# Varying a nanobody against the regulatory protein Spx

An aspartate sat in a loop just ahead of a helix on the regulatory protein Spx from Burkholderiales. With a second aspartate beside it, it formed an acidic edge to a site otherwise rich in small residues such as alanine and glycine. A series of nanobody (VHH) designs was ranked against this site, each compared with its parent sequence, the best design up to that point. All structures and outcomes came from computation on modelled interfaces, and none was measured in an experiment.

Target sequence: MWLRYHASMIHVFGIPNCETVKKARAWLEAHGVAYTFHDFKKQGVPTERLDAWLAALGWEALLNRRGTTWRQLDDATRAGVTDGASARALMLAKPSVIRRPVVDWGDRITAGFDPDDWARHATRR

Starting nanobody: QLQLVESGGGLVQAGGSMRLSCAASRNIGLYLAGWHRQAPGKQRELVAKIFFKAAKYADSVKGRFTISRDNTKNTVYLQMNSLKVEDTAVYYCAAGSVATDKRYWGQGTQVTVSS

In silico complex, binder last:
């Protein structure tokens, strides 16, 4: 009983003031999905988790190139992000370039908010 | 604190070559690093910058100058070829984390190109 409850814990990572993160959390709450929230601003980017996310999703899927943080980077900095190592360095230095929310479902990791995908996955838990 | 020390400057004939070195007091492999220069009576200007494998250059030096780095030696280089009199300036090494606006500067090294 304890292990099943613990193993089903969902972890949501992001920045609480981000519109996409707000929508994602509201969706989880409306669907009765229990989760913990990890705030990048208060707790930083968890290094071991970031390495797991990069391995699971790839750096391109984890990198948010549409946001202001990316667009305001030095042009050499943007040009230098070409692999997992360079992306990891940037993500640790500027967490707001990470596509949000990152959700660890236990058996799967996702980046961004996709309510159709989430409905198929989270409601079976 | 990060310390940056330039070397390799001096006098060189027009058309010649020179290599500047910037030794960092600690690892700067994850930093945005670069070279700037200031000629007499002019403002300091960017010459070249590098992050990981990507380099960017001022138009005035493209094709003649190459920035590179050796992270095992904590050193950033500027290879300057086909030097012109207008390349005469004090050359400064700069480096900083992309996480902050803080930049560290070296003391500068004089490059004088004679005709």
């Amino acid at each position: 009983m304890w292990l099943r409850y613990h193993a089903s814990m969902i972890h949501v990572f992001g920045i609480p003031n981000c519109e996409t993160v707000k929508k994602a959390r509201a969706w989880l709450e409306a669907h009765g999905v229990a989760y913990t929230f990890h705030d990048f601003k208060k707790q930083g980017v968890p290094t071991e988790r970031l390495d797991a996310w990069l391995a699971a999703l790839g750096w391109e899927a984890l990198l948010n190139r549409r946001g202001t943080t990316w667009r305001q980077l030095d042009d050499a900095t943007r040009a230098g992000v070409t692999d997992g190592a360079s992306a990891r360095a940037l993500m640790l230095a500027k967490p707001s370039v990470i596509r949000r929310p990152v959700v660890d479902w236990g058996d799967r990791i996702t980046a961004g908010f996709d309510p159709d995908d989430w409905a198929r996955h989270a409601t079976r838990r | 604190q990060l310390q940056l020390v330039e070397s390799g400057g001096g006098l060189v004939q027009a058309g010649g070559s020179m290599r500047l070195s910037c030794a960092a007091s600690r690892n700067i492999g994850l930093y945005l690093a670069g070279w700037h220069r200031q000629a007499p009576g002019k403002q300091r200007e960017l010459v070249a910058k590098i992050f990981f494998k990507a380099a960017k250059y001022a138009d005035s030096v493209k094709g003649r100058f190459t920035i590179s780095r050796d992270n095992t030696k904590n050193t950033v280089y500027l290879q300057m070829n086909s030097l012109k009199v207008e390349d005469t300036a004090v050359y400064y090494c700069a480096a900083g984390s992309v996480a902050t606006d803080k930049r560290y500067w070296g003391q500068g090294t004089q490059v004088t190109v004679s005709s």

Residues are numbered sequentially along each chain, without an antibody numbering scheme. In the starting model, the binder's CDR2 ran along the target from D74 to G80 and also reached A85, S86 and A89. CDR1 met target D74 and A89, while CDR3 met target T77 and A93.

## 1. V98->W

The edit V98->W in CDR3 was predicted to be strongly deleterious. In the parent sequence, this compact valine rested against target T77. With tryptophan, the nanobody could not be placed on the target with confidence, so there were no reliable new contacts to examine. The large, rigid indole probably needed more room than the surface offered, and valine stayed.

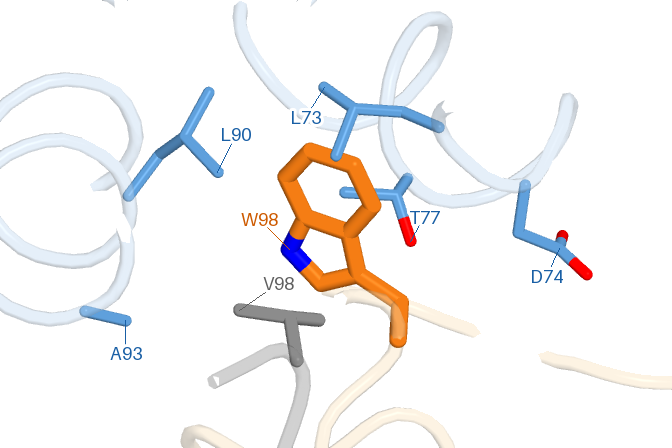
V98->W laid onto the parent pose, with the old side chain in gray, the new one in orange, and target L73, D74, T77, L90 and A93 in blue. These views use one predicted model apiece and draw its polar contacts as dashes; the description keeps to bonds found in a majority of the models.

## 2. L30->I/L32->F

The paired CDR1 edits L30->I/L32->F came out far behind in the prediction. Binder L30 had lain against target A89, and binder L32 against target D74, but the edited design had no dependable binding pose. Isoleucine moves the branch point next to the backbone, and phenylalanine adds a broad ring. Either change of shape could have spoiled the fit, and the pair did not show which mattered. Neither was kept.

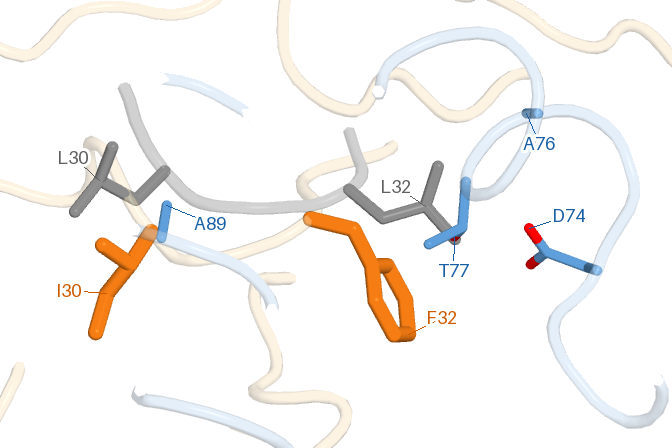
L30->I/L32->F with target D74, A76, T77 and A89.

## 3. V98->Y

Predicted affinity decreased sharply with V98->Y. The parent's valine had packed against target T77, whereas the tyrosine design settled into no convincing arrangement. Tyrosine and tryptophan differ in their polar groups but share aromatic bulk, so their similar outcomes suggested a limit on size or shape at this CDR3 position. The parent sequence was unchanged.

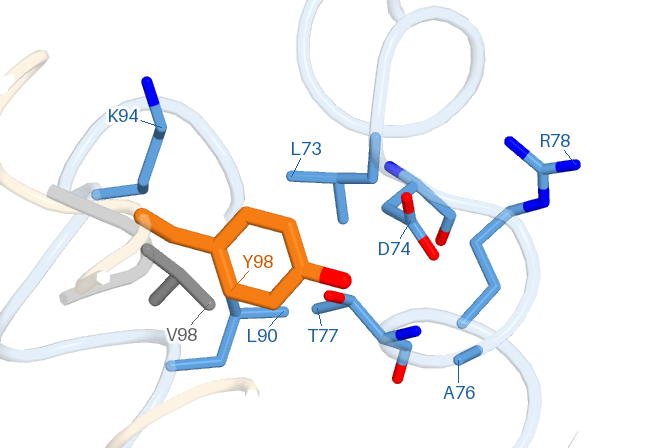
V98->Y superimposed on the parent pose, among target residues including D74, T77, L90 and K94.

## 4. K49->L

In CDR2, K49->L was predicted to diminish binding greatly. Binder K49 had packed against target D74 and A76 while forming salt bridges with D74 and D75. Leucine offers hydrocarbon surface but cannot pair with a carboxylate, and the position of this design on the target was uncertain. The likely cost was leaving the acidic edge without its positive partner. Lysine was retained.

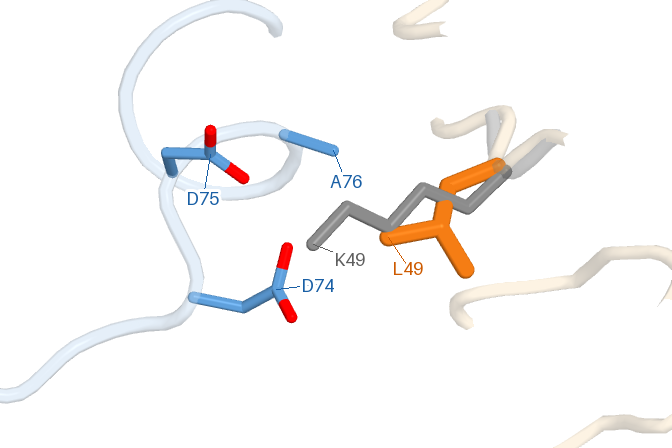
K49->L laid onto the parent pose beside target D74, D75 and A76.

## 5. F51->H

The design carrying F51->H was far inferior by the score. The CDR2 phenylalanine had covered target T77 and G80, and no trustworthy complex emerged with histidine. Because glycine has no side chain, it leaves a flat patch of backbone on which a nonpolar ring can lie. The smaller, more polar histidine ring plausibly made a poorer cover, and the edit was dropped.

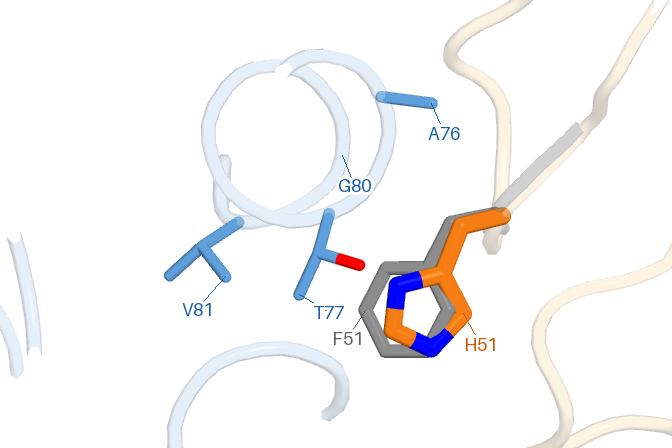
F51->H overlaid on the parent pose near target A76, T77, G80 and V81.

## 6. L30->F

The CDR1 edit L30->F was predicted to boost binding. Leucine had packed against target A89, yet the larger phenylalanine only grazed it. The new contact appeared in CDR3, where binder V98 gained a backbone hydrogen bond to target K94.

Direct packing at position 30 therefore did not explain the result. The ring may have shifted how the loops sat on the target, which is a reason to inspect the whole interface after any edit. This design became the parent sequence.

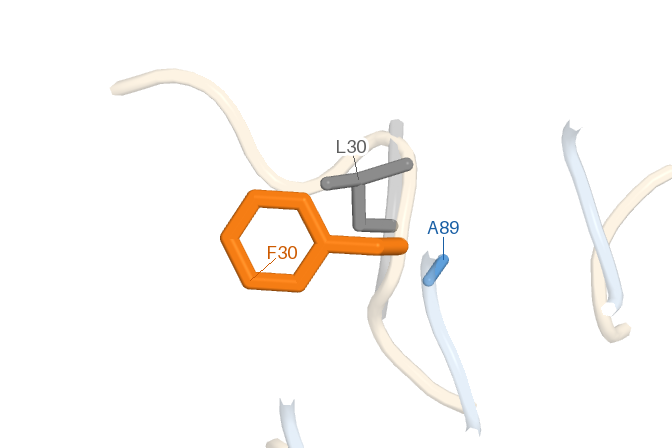
L30->F next to target A89.

## 7. L32->S

With L32->S, predicted affinity fell steeply. The CDR1 leucine had leaned on target D74, and the serine design could not be positioned reliably. A hydroxyl might seem a natural neighbor for aspartate, but serine is short and gives up most of leucine's packing surface. Since the pair containing phenylalanine here had also fared poorly, a medium-sized aliphatic side chain appeared to suit the position. L32 stayed.

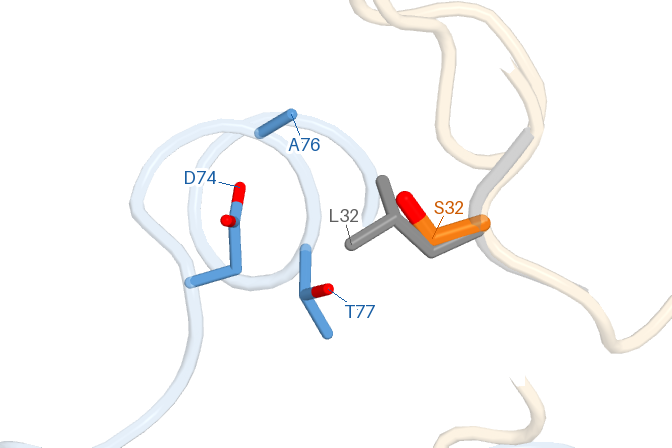
L32->S placed on the parent pose with target D74, A76 and T77.

## 8. A54->L

The edit A54->L left the design far behind its parent in the prediction. Binder A54, in CDR2, had touched target A79, while the leucine design yielded no credible pose. A contact between alanines lets two backbones approach closely, and a longer side chain may have wedged them apart. Alanine was kept.

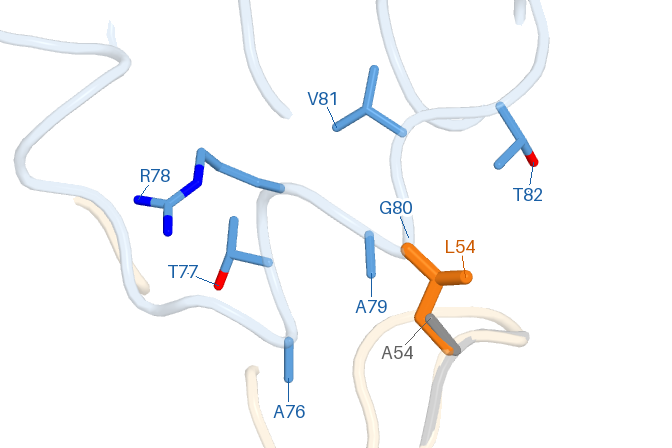
A54->L laid onto the parent pose along the target stretch from A76 to T82.

## 9. F51->I/F52->H

Together, the CDR2 edits F51->I/F52->H were predicted to be highly deleterious. In the parent sequence, F51 lay over target T77 and G80, and F52 over target S86 and A89. Without these phenyl rings, the modelled complex was too uncertain to interpret. Losing broad nonpolar faces against small target residues was a plausible cause, although the cost could not be divided between the edits. Both were discarded.

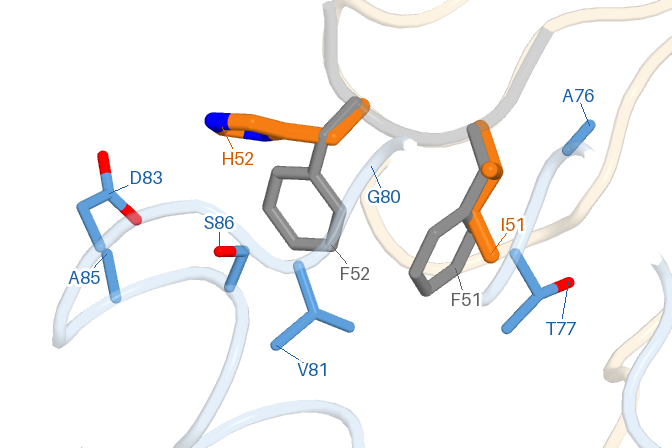
F51->I/F52->H superimposed on the parent pose, with target residues including T77, G80, A85 and S86.

## 10. F51->K/A54->V

By the score, F51->K/A54->V was much inferior to the parent sequence. The original CDR2 residues had met the same target helix, F51 at T77 and G80 and A54 at A79, and the new design had no well-defined placement. Lysine put a flexible, charged chain where a ring had been, and valine added bulk at a close contact. The result agreed with the earlier single edits at both positions, without isolating either of these. The parent sequence stood.

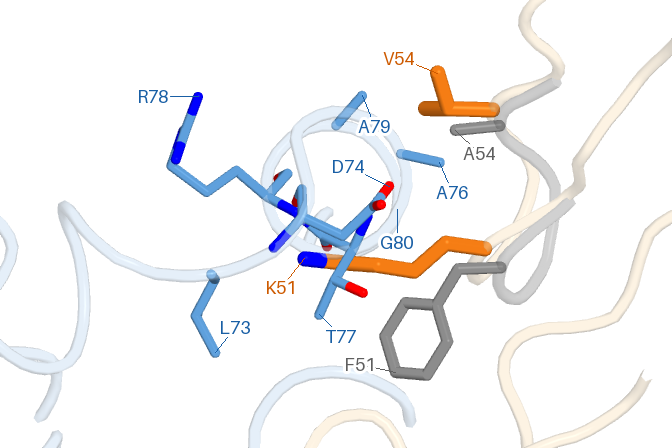
F51->K/A54->V overlaid on the parent pose near target residues including D74, T77, A79 and G80.

## 11. V98->L/R103->K

Predicted affinity increased with the CDR3 edits V98->L/R103->K. Binder L98 preserved valine's packing against target T77 and its backbone hydrogen bond to target K94. Position 103 made no lasting target contact as either arginine or lysine. Elsewhere, binder F30 now rested fully on target A89, and binder D101 formed a salt bridge with target K94.

Leucine, smaller and more adaptable than tryptophan or tyrosine, apparently fitted where they had not. Still, a residue away from the target can influence loop shape, so neither edit could take the credit alone. Both were carried forward.

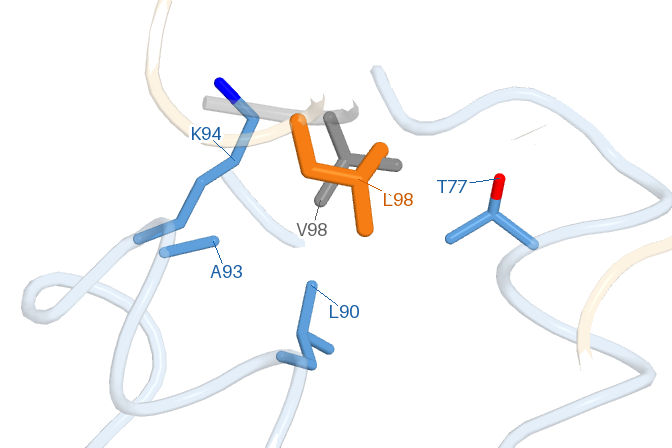
V98->L with target T77, L90, A93 and K94.

## 12. F30->L/D101->E

The combination F30->L/D101->E, spanning CDR1 and CDR3, was predicted to diminish binding. Leucine still packed against target A89, and glutamate still formed the salt bridge with target K94, so the contacts did not account for the decline. The direction matched design 6, which had favored phenylalanine over leucine at position 30, but the extra length and flexibility of glutamate might also have carried a cost. F30 and D101 remained.

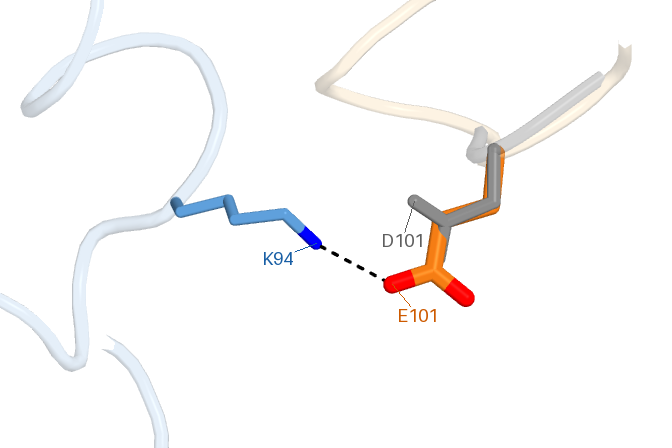
D101->E beside target K94.

## 13. G96->T

The design with G96->T came out ahead in the prediction. This CDR3 position had no persistent contact with the target before or after the edit, leaving the gain without a direct explanation. Glycine allows many backbone conformations and threonine far fewer, so the edit may have steadied the loop that presented binder L98, A99 and D101. T96 joined the parent sequence.

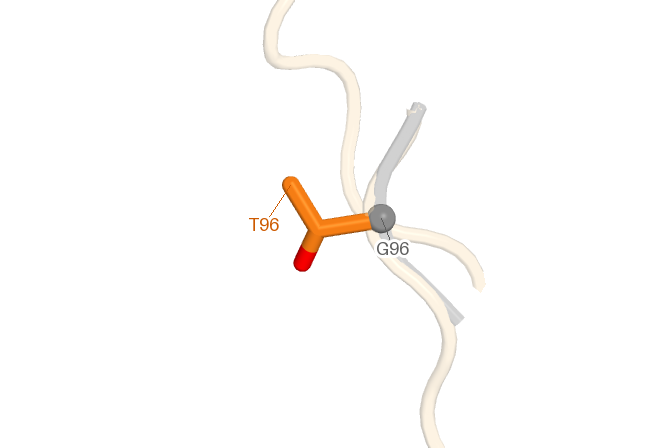
G96->T, with no target residue close enough to be drawn.

## 14. K49->H

The CDR2 edit K49->H was inferior by the score. Histidine maintained the packing against target D74 and A76, but a hydrogen bond to D75 replaced the salt bridges with D74 and D75. Histidine is shorter than lysine and mostly uncharged at neutral pH.

The decline was milder than with leucine, although the parents differed. Both results were consistent with an acidic edge that preferred a positive charge and accepted a polar group as a partial substitute. Lysine was kept.

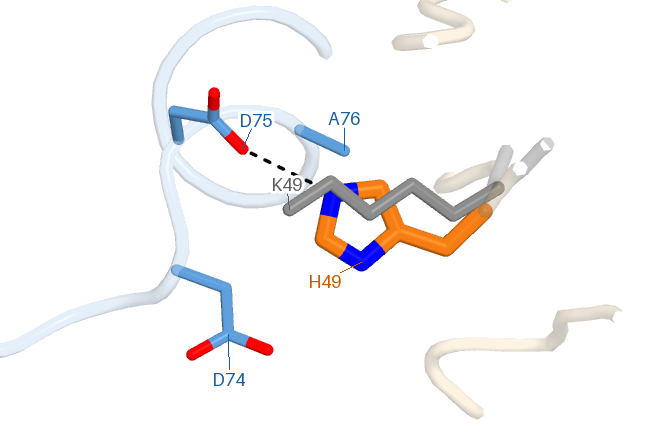
K49->H with target D74, D75 and A76.

## 15. A99->Y

In CDR3, A99->Y was predicted to be neutral. Alanine had touched target A93, and tyrosine reached both L92 and A93. Unlike neighboring position 98, this position had room for a ring, but the wider contact brought no clear advantage. The added packing may have been offset by the cost of holding a larger side chain in place. The parent sequence kept alanine.

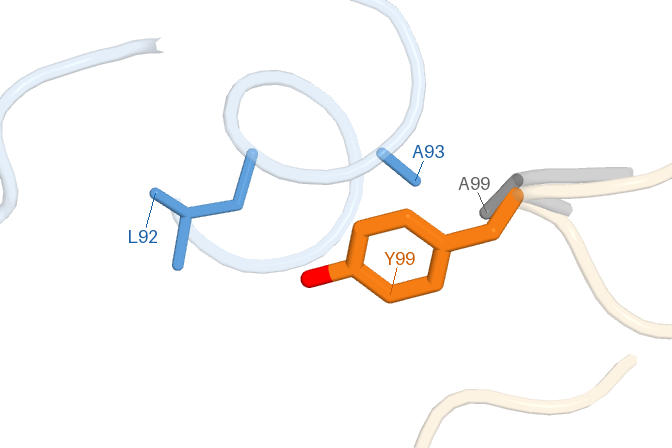
A99->Y alongside target L92 and A93.

## 16. G29->I

The CDR1 edit G29->I was predicted to be beneficial. Glycine had made no stable contact, and isoleucine only brushed target A89. The larger changes lay elsewhere: binder F30 gained packing against target L92, while binder L98 gave up target T77 and settled against L90 and A93.

As in design 13, a glycine had given way to a side chain branched near the backbone. Restricting CDR1 may have helped seat the nanobody against the nonpolar target helix around L90. The edit was carried forward.

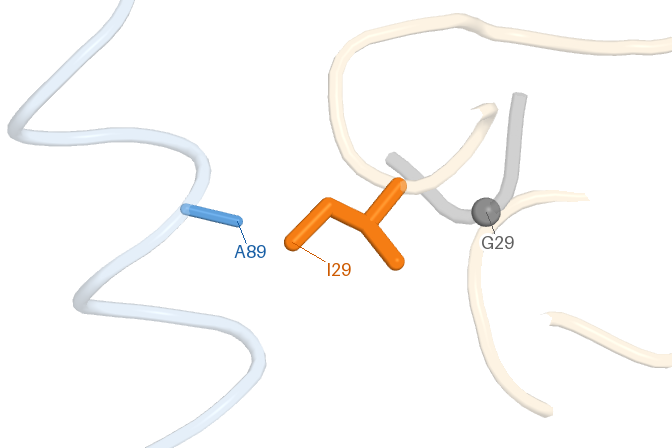
G29->I near target A89.

## 17. F52->R

Predicted affinity decreased with F52->R in CDR2. Phenylalanine had covered target A85, S86 and A89, whereas arginine lay against G80 and S86 and formed a salt bridge with target D83. Binder F30 also lost its packing against target L92, and binder A99 lost its contact with target A93. The new charge pair apparently did not repay the nonpolar contact surrendered along that helix, and phenylalanine was retained.

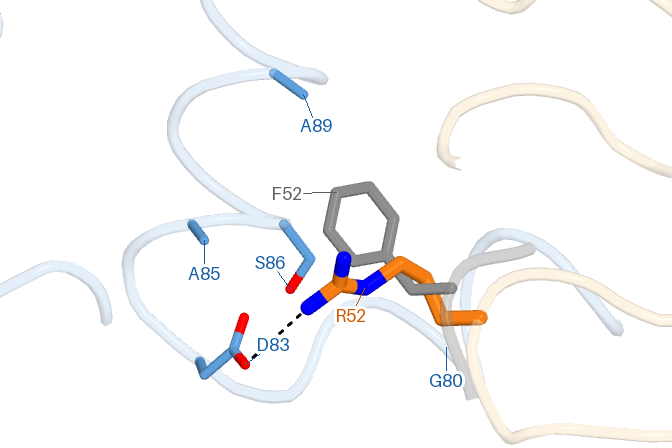
F52->R with target G80, D83, A85, S86 and A89.

## The highest-ranked design

Design 16 ranked highest overall. It differed from the start by G29->I/L30->F/G96->T/V98->L/R103->K, was far superior to it by the score, and had a confidently modelled interface.

Final nanobody: QLQLVESGGGLVQAGGSMRLSCAASRNIIFYLAGWHRQAPGKQRELVAKIFFKAAKYADSVKGRFTISRDNTKNTVYLQMNSLKVEDTAVYYCAATSLATDKKYWGQGTQVTVSS

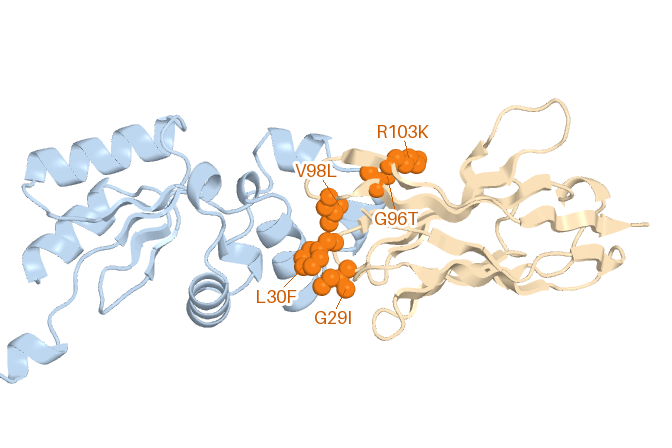
The whole final complex, with the target in pale blue, the binder in pale orange, and the side chains that differ from the start as orange spheres.

## What the predictions favored against Spx

At the charged parts of the site, the predictions favored opposite charges. Binder K49 paired with target D74 and D75, with binder L32 and K56 packed nearby. Target K94 was held by a salt bridge from binder D101 and a backbone hydrogen bond involving binder L98.

Across the helices, they favored nonpolar side chains matched to the available space. Binder F51 covered target T77 and G80, F52 covered A85, S86 and A89, and F30 covered A89 and L92. A small residue suited binder position 54 opposite target A79, and an aliphatic one suited position 98 against target L90 and A93. Alanine was sufficient at position 99. Isoleucine at binder position 29 and threonine at 96 were preferred to glycine despite little or no direct contact, possibly because they supported the loops.

The changes to avoid, by these predictions, were removing the charge at binder position 49, placing a large aromatic at 98, enlarging 54, shrinking 32 to serine, and exchanging the phenyl rings at 51 and 52 for polar or charged side chains, even where that added a salt bridge.